The target was a pentapeptide repeat-containing protein from Enterobacterales.

Target sequence: FMLCDFSGADLTGTEFIGCQFYDRDSRQGGNFSRVILKDASFRSCDLSMADFRYASALGLEIRECRAQG

Starting antibody Fv, each chain numbered sequentially: VH: QVQLQQSGPRLVRPSQTLSLTCAISGDSSDSIVSSDSWIRQSPSRGLEWLGRTFSRSKWRNDYAVSVKSRITVNPDTSRNQFTLQLNSVTPEDTALYYCARLEYDLRGPSLRKSFYWGQGTLVTVSS VL: QSALTQPASVSGSPGQSITISCTGTSSNIGYHDFVNWYQQHPDKAPKVLLYEVDQRPSGVSSRFSGSKSGNTASLTISGLQAEDQADYHCSSLDISGLRVFGGGTKLTVL

All structures and binding outcomes here were predicted by computation, and none was measured.

## Step 1: S31N and S110K

Heavy-chain S31N replaced a CDR-H1 serine with no consistent contact, and heavy-chain S110K replaced a CDR-H3 serine that touched target Met49 and hydrogen-bonded to the Gly69 backbone. The predicted consequence was much better binding, and this variant became the parent sequence.

Asn31 hydrogen-bonded to the backbone of target Ala55, while Lys110 lay against target Met49 and Gly69. Light-chain Gln55 gained a bond to the Gly69 backbone, although some contacts elsewhere disappeared. The longer side chains probably reached the target more easily, but their contributions could not be separated.

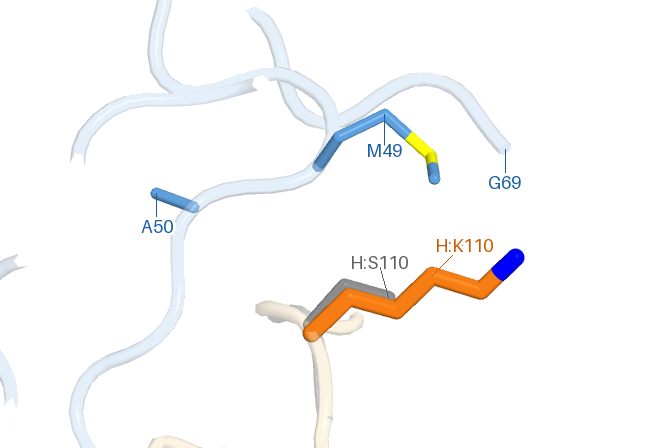
Heavy-chain S110K beside target Met49, Ala50 and Gly69, with the old side chain gray, the new one orange and target residues blue. Throughout, dashed lines are the polar contacts of just the one model drawn; only those that persist from model to model count as bonds in the text.

## Step 2: N31W, R60K, R107E and K110F

The heavy chain received N31W, R60K, R107E and K110F. Asn31 had bonded to target Ala55, the arginines had grazed target Arg63 and Arg53 respectively, and Lys110 had met target Met49 and Gly69. The expectation was that these substitutions greatly weakened binding.

No reliable complex emerged. Bulky rings may have fitted poorly where flexible polar side chains had sat.

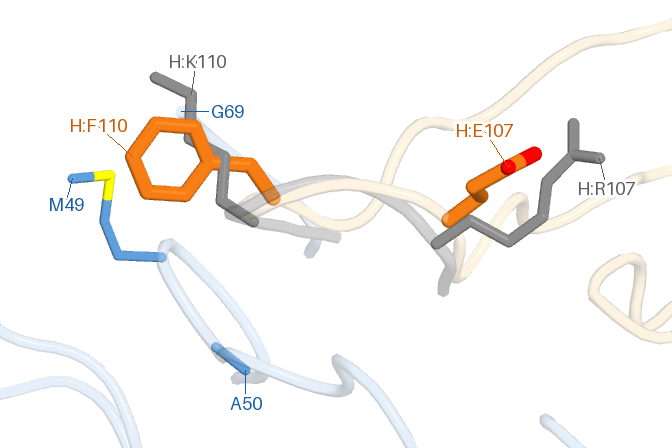
Heavy-chain K110F and R107E with target Met49, Ala50 and Gly69.

## Step 3: P109W and K110I

Heavy-chain P109W and K110I altered a proline that skimmed target Ala50, Asp51 and Arg53, and the lysine against target Met49 and Gly69. Per the model, binding fell far below that of the parent sequence.

The antibody could not be placed confidently. Losing the rigid proline beside a newly branched residue may have reshaped CDR-H3.

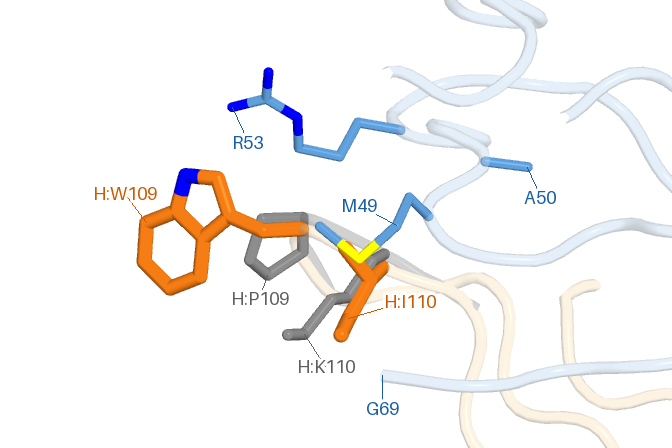
Heavy-chain P109W and K110I with target Met49, Ala50, Arg53 and Gly69.

## Step 4: N31S and K110Q

Heavy-chain N31S and K110Q replaced the residues contacting target Ala55, Met49 and Gly69. The computed result was much worse binding.

Ser31 made no stable contact, Gln110 kept only Met49, and light-chain Gln55 lost its Gly69 bond. Looser attachment at both target loops probably contributed.

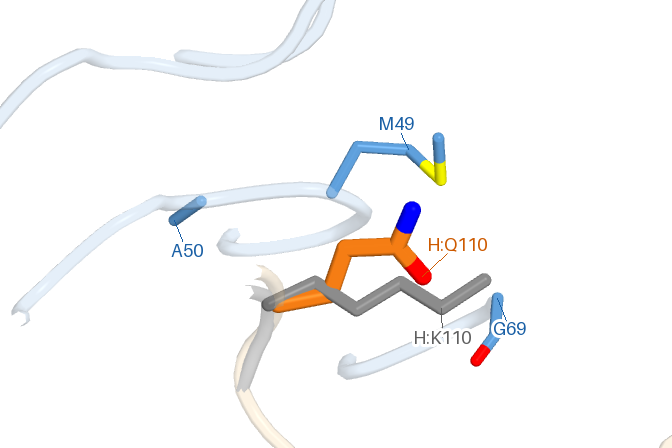
Heavy-chain K110Q with target Met49, Ala50 and Gly69.

## Step 5: S57D and G108A

Heavy-chain S57D changed a serine that brushed target Glu61, and heavy-chain G108A a glycine just within reach of target Asp51 and Arg53. The pair was expected to weaken binding severely.

The antibody shifted: Asp57 found no lasting partner, Ala108 only grazed Arg53, heavy-chain Trp59 left Glu61, and light-chain Gln55 lost its bond to target Gly69. Repulsion from Glu61 or reduced loop flexibility could have been responsible.

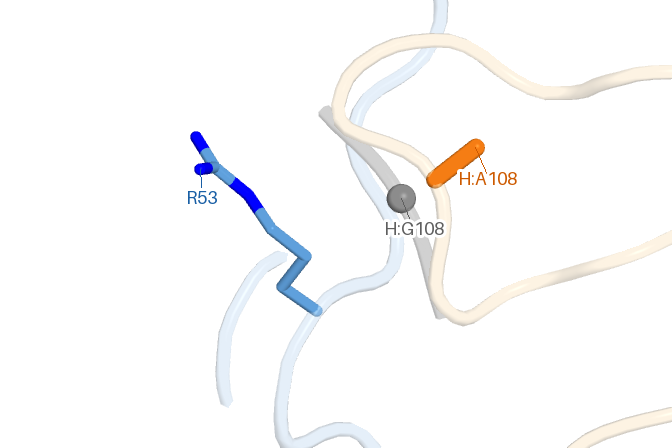
Heavy-chain G108A with target Arg53.

## Step 6: K110S and Q55N

Heavy-chain K110S removed the lysine against target Met49 and Gly69. Light-chain Q55N shortened a CDR-L2 glutamine that touched target Gln68 and bonded to the Gly69 backbone. Relative to the parent sequence, modelled binding moved downward.

Ser110 retained Met49 and Asn55 hydrogen-bonded to Gln68, but neither held Gly69. That loss may have outweighed a new backbone bond between light-chain Asp33 and target Arg66.

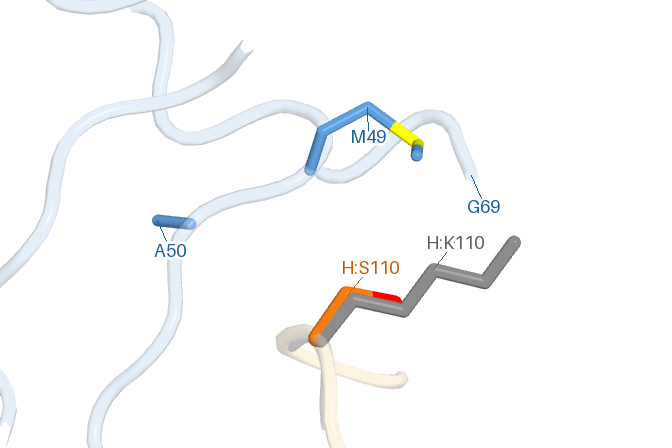
Heavy-chain K110S with target Met49, Ala50 and Gly69.

## Step 7: K58Q, R60F, L111Y and L93D

Heavy-chain K58Q, R60F and L111Y accompanied light-chain L93D. Lys58 had formed a salt bridge with target Glu15, Arg60 had skimmed target Arg63, and Leu93 had touched target Glu64. Leu111 had nestled among target Leu47, Phe52 and Ala67, bonding backbone to backbone with Ala50. The predicted effect was much poorer binding.

No dependable arrangement was found. Tyrosine may have been too large and polar for the leucine's hydrophobic site, though the lost salt bridge could also have mattered.

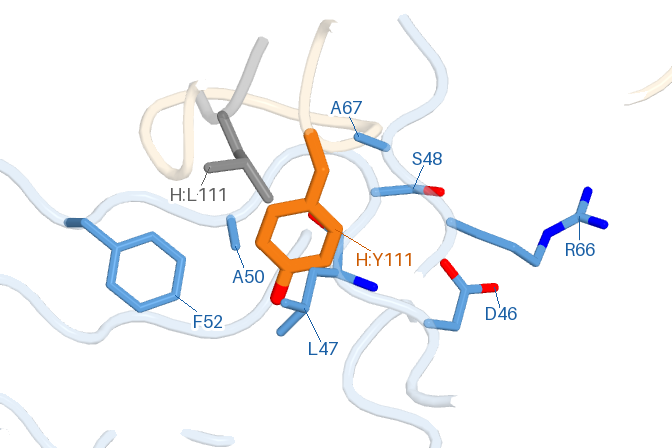
Heavy-chain L111Y, overlaid on the parent pose, with target Leu47, Ala50, Phe52 and Ala67.

## Step 8: F54Y, L106I, R107S and K110S

The heavy chain received F54Y, L106I, R107S and K110S. Phe54 had rested on target Arg63, Leu106 on target Phe52, and Lys110 on target Met49 and Gly69, while Arg107 scarcely reached target Arg53. The estimate was that this set weakened binding substantially.

Tyr54 added a hydrogen bond to Arg63 and contact with target Glu61, and the other new residues kept their predecessors' partners. However, heavy-chain Asn31 and Leu111 lost their bonds to the target backbone, which perhaps mattered more than the contacts gained.

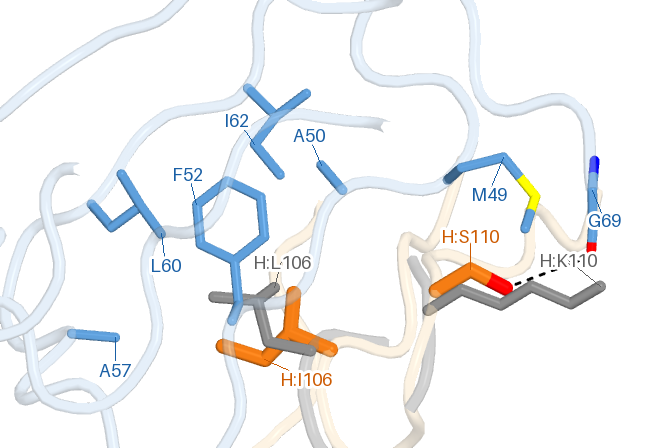
Heavy-chain L106I and K110S with target Met49, Phe52 and Gly69.

## Step 9: V33I and R56N

Heavy-chain V33I enlarged a CDR-H1 valine lying against target Leu60, Glu61 and Ile62. Heavy-chain R56N replaced a CDR-H2 arginine touching target Gly59. Per the model, binding moved upward, and this variant became the parent sequence.

Ile33 kept the same neighbours, while Asn56 hydrogen-bonded to the Gly59 backbone and touched Glu61. Either fuller packing or the new bond could have helped.

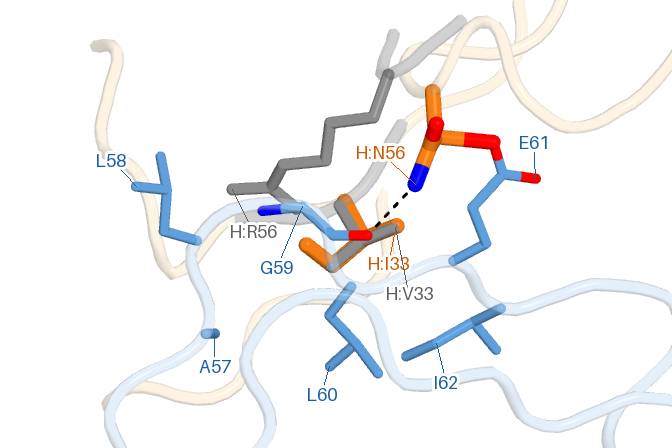
Heavy-chain V33I and R56N with target Gly59, Leu60, Glu61 and Ile62.

## Step 10: F54Y, R107S, G108S and G97E

Heavy-chain F54Y, R107S and G108S came with light-chain G97E. Phe54 had leaned on target Arg63, Arg107 and Gly108 had brushed the target loop around Arg53, and Gly97 had grazed target Glu64. The computed consequence was a large loss of binding.

Glu97 formed salt bridges with target Arg43 and Arg63 and a hydrogen bond to Ser44. Tyr54 added target Glu61, and both serines stayed peripheral. These gains did not explain the decline, although heavy-chain Asn31 again lost its bond to target Ala55.

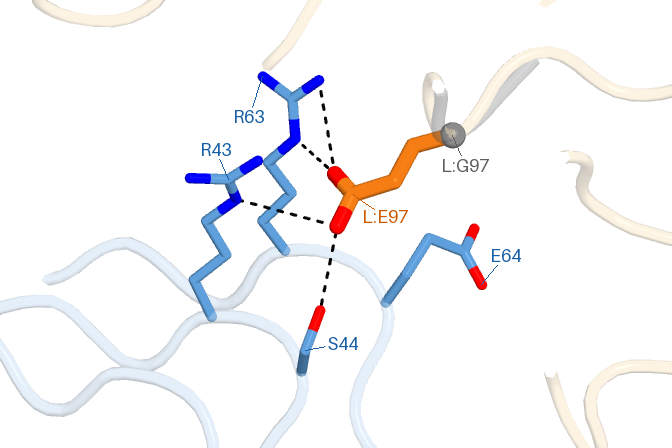
Light-chain G97E with target Arg43, Ser44, Arg63 and Glu64.

## Step 11: I33V and F54Y

Heavy-chain I33V trimmed the side chain against target Leu60, Glu61 and Ile62, and heavy-chain F54Y added a hydroxyl to the ring on target Arg63. Together they were expected to weaken binding.

Val33 retained its partners and Tyr54 hydrogen-bonded to Arg63. Heavy-chain Arg52 lost its salt bridge with target Glu64 but also escaped the like charge of Arg63, so the contacts offered no clear cause.

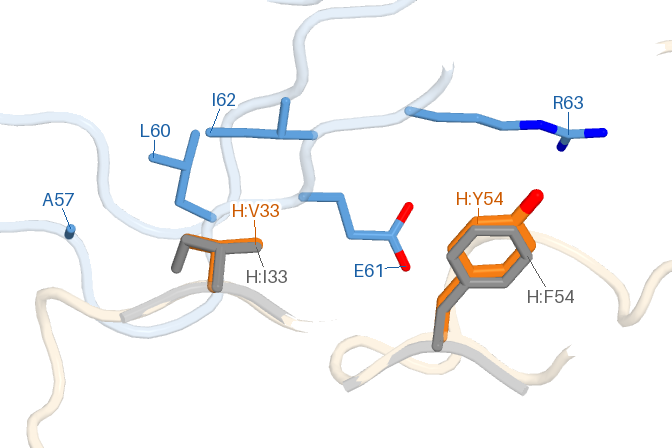
Heavy-chain I33V and F54Y with target Leu60, Glu61, Ile62 and Arg63.

## Step 12: L106T and E52D

Heavy-chain L106T replaced the leucine on target Phe52. Light-chain E52D shortened a glutamate that lay along target Arg66 and bonded to the Ala67 backbone. Against the parent sequence, modelled binding dropped steeply.

The complex could not be predicted with confidence. Threonine probably offered Phe52 less hydrophobic surface, and aspartate may have fallen short of Ala67.

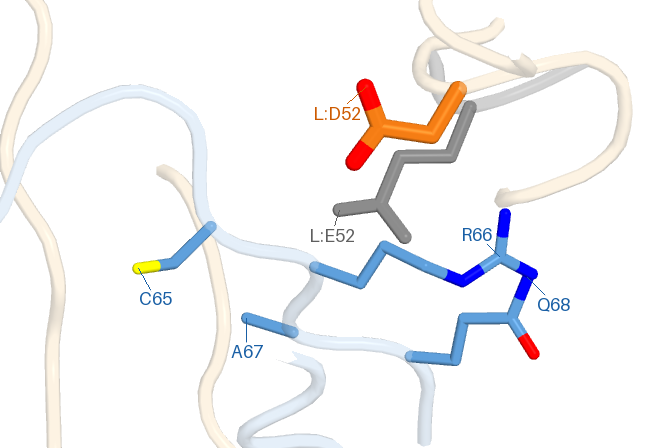
Light-chain E52D, overlaid on the parent pose, with target Cys65, Arg66, Ala67 and Gln68.

## Step 13: W59D and E52N

Heavy-chain W59D removed a CDR-H2 ring covering target Ser41, Glu61 and Arg63, while light-chain E52N replaced the glutamate at target Arg66 and Ala67. The predicted result was worse binding.

Asp59 had no persistent contact, and Asn52 kept Arg66 without the Ala67 bond. Nearby contacts rearranged, with light-chain Tyr51 bonding to Ala67 instead. This apparently did not compensate for what the tryptophan and glutamate had supplied.

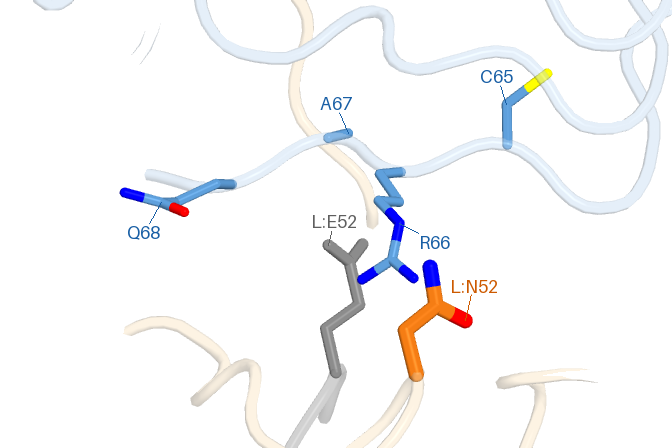
Light-chain E52N with target Cys65, Arg66, Ala67 and Gln68.

## Step 14: W59K, P109L, K110S and K113R

The heavy chain received W59K, P109L, K110S and K113R. Trp59 had covered target Ser41, Glu61 and Arg63, Pro109 had skimmed the loop around target Asp51, and Lys110 had touched target Met49. Lys113 had met target Ala67 and bonded to the Cys65 backbone. The expectation was that the combination weakened binding sharply.

Lys59 kept Glu61 and formed a salt bridge with target Glu15, Leu109 met target Arg53, Ser110 kept Met49, and Arg113 kept only the Cys65 bond. Reduced aromatic coverage and lost bonds to the target backbone at Gly59 and Gly69 were plausible costs.

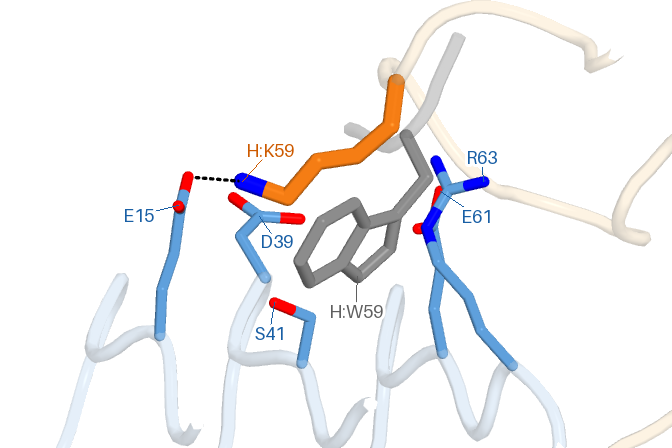
Heavy-chain W59K, with the old binder overlaid on the new pose, beside target Glu15, Ser41, Glu61 and Arg63.

## Step 15: I33V, F54Y, N56R and R60S

The heavy-chain substitutions were I33V, F54Y, N56R and R60S. Ile33 had lain against target Leu60 through Ile62, and Phe54 against target Arg63. Asn56 had engaged target Gly59 and Glu61, while Arg60 had no regular partner. Per the model, binding rose, and this variant became the parent sequence.

Val33 kept its neighbours, Tyr54 hydrogen-bonded to Arg63, Arg56 bonded to the backbone of target Ala57, and Ser60 grazed Arg63. Heavy-chain Arg52 and light-chain Leu93 lost contacts with target Glu64. Since I33V and F54Y alone had fared worse in step 11, the difference lay in N56R, R60S or both. Removing a positive charge near Arg63 may have helped.

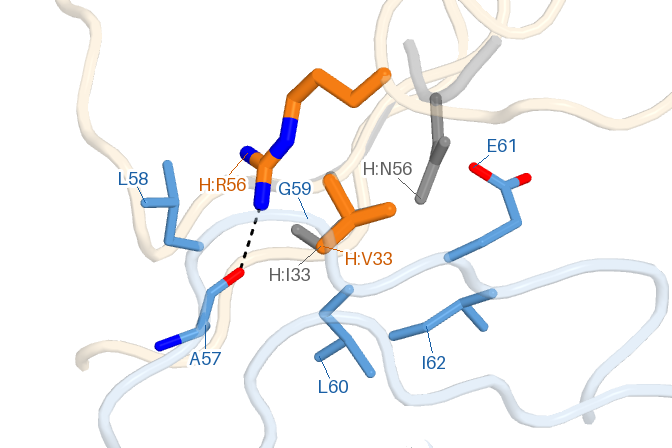
Heavy-chain N56R and I33V with target Ala57, Gly59, Leu60, Glu61 and Ile62.

## Step 16: G108R and G97R

Heavy-chain G108R replaced the glycine bordering target Asp51 and Arg53, and light-chain G97R the glycine bordering target Glu64. The computed effect was far weaker binding.

No trustworthy placement resulted. The new arginines may have crowded the interface, distorted their loops or been repelled by target arginines.

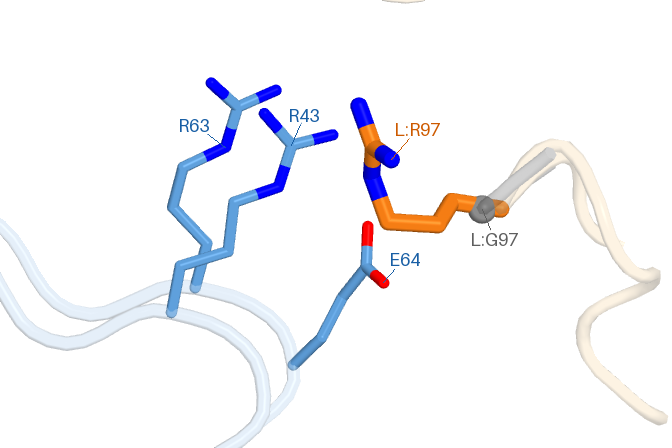
Light-chain G97R, overlaid on the parent pose, with target Arg43, Arg63 and Glu64.

## Step 17: P109Q and E52Q

Heavy-chain P109Q changed the proline skimming target Ala50, Asp51 and Arg53, and light-chain E52Q neutralized the glutamate at target Arg66 and Ala67. The pair was estimated to weaken binding greatly.

The bound structure was too uncertain to interpret. A looser CDR-H3 or reduced attraction to Arg66 could have contributed.

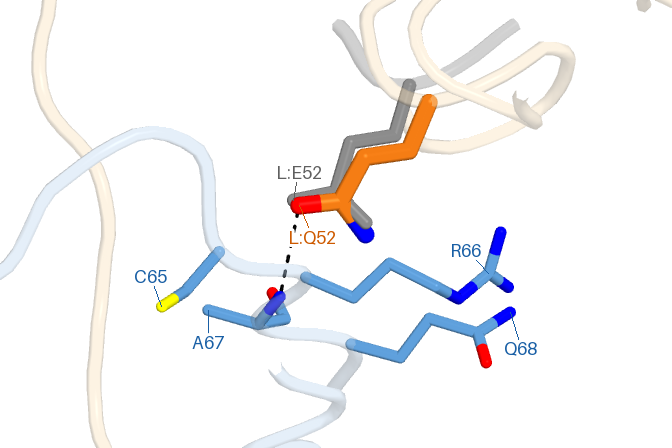
Light-chain E52Q with target Cys65, Arg66, Ala67 and Gln68.

## What the predictions favored

The step 15 variant had the best predicted binding, far above the start. It carried heavy-chain S31N, F54Y, R60S and S110K, with the light chain unchanged.

Final sequence: VH: QVQLQQSGPRLVRPSQTLSLTCAISGDSSDNIVSSDSWIRQSPSRGLEWLGRTYSRSKWSNDYAVSVKSRITVNPDTSRNQFTLQLNSVTPEDTALYYCARLEYDLRGPKLRKSFYWGQGTLVTVSS VL: QSALTQPASVSGSPGQSITISCTGTSSNIGYHDFVNWYQQHPDKAPKVLLYEVDQRPSGVSSRFSGSKSGNTASLTISGLQAEDQADYHCSSLDISGLRVFGGGTKLTVL

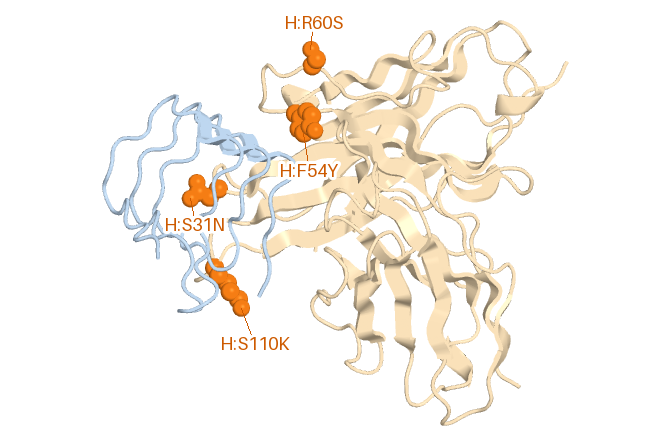
The whole final complex, with the target pale blue, the binder pale orange and side chains that differ from the start as orange spheres.

The predictions favored hydrophobic and aromatic packing from the heavy chain: Leu106 and Leu111 around target Phe52, valine or isoleucine at position 33 and Tyr104 against target Ile62, and Trp59 across target Ser41, Glu61 and Arg63. Heavy-chain position 54 also set a ring against Arg63, although tyrosine accompanied an improvement only alongside Ser60.

They also favored polar side chains able to reach exposed target backbone. Heavy-chain Asn31, Arg56, Lys110 and Lys113 bonded to target Ala55, Ala57, Gly69 and Cys65 respectively, and light-chain Glu52 and Gln55 to target Ala67 and Gly69. Heavy-chain Asp62 and light-chain Asp33 supplied acidic partners for target Arg63 and Arg66.

The predictions disfavored variants that replaced heavy-chain Asn31, Trp59, Leu106 or Gly108 through Leu111, or light-chain Glu52 or Gly97. Those substitutions always came with others, so their individual costs remained uncertain. Extra salt bridges did not rescue predicted binding in variants that also lost hydrogen bonds to the target backbone.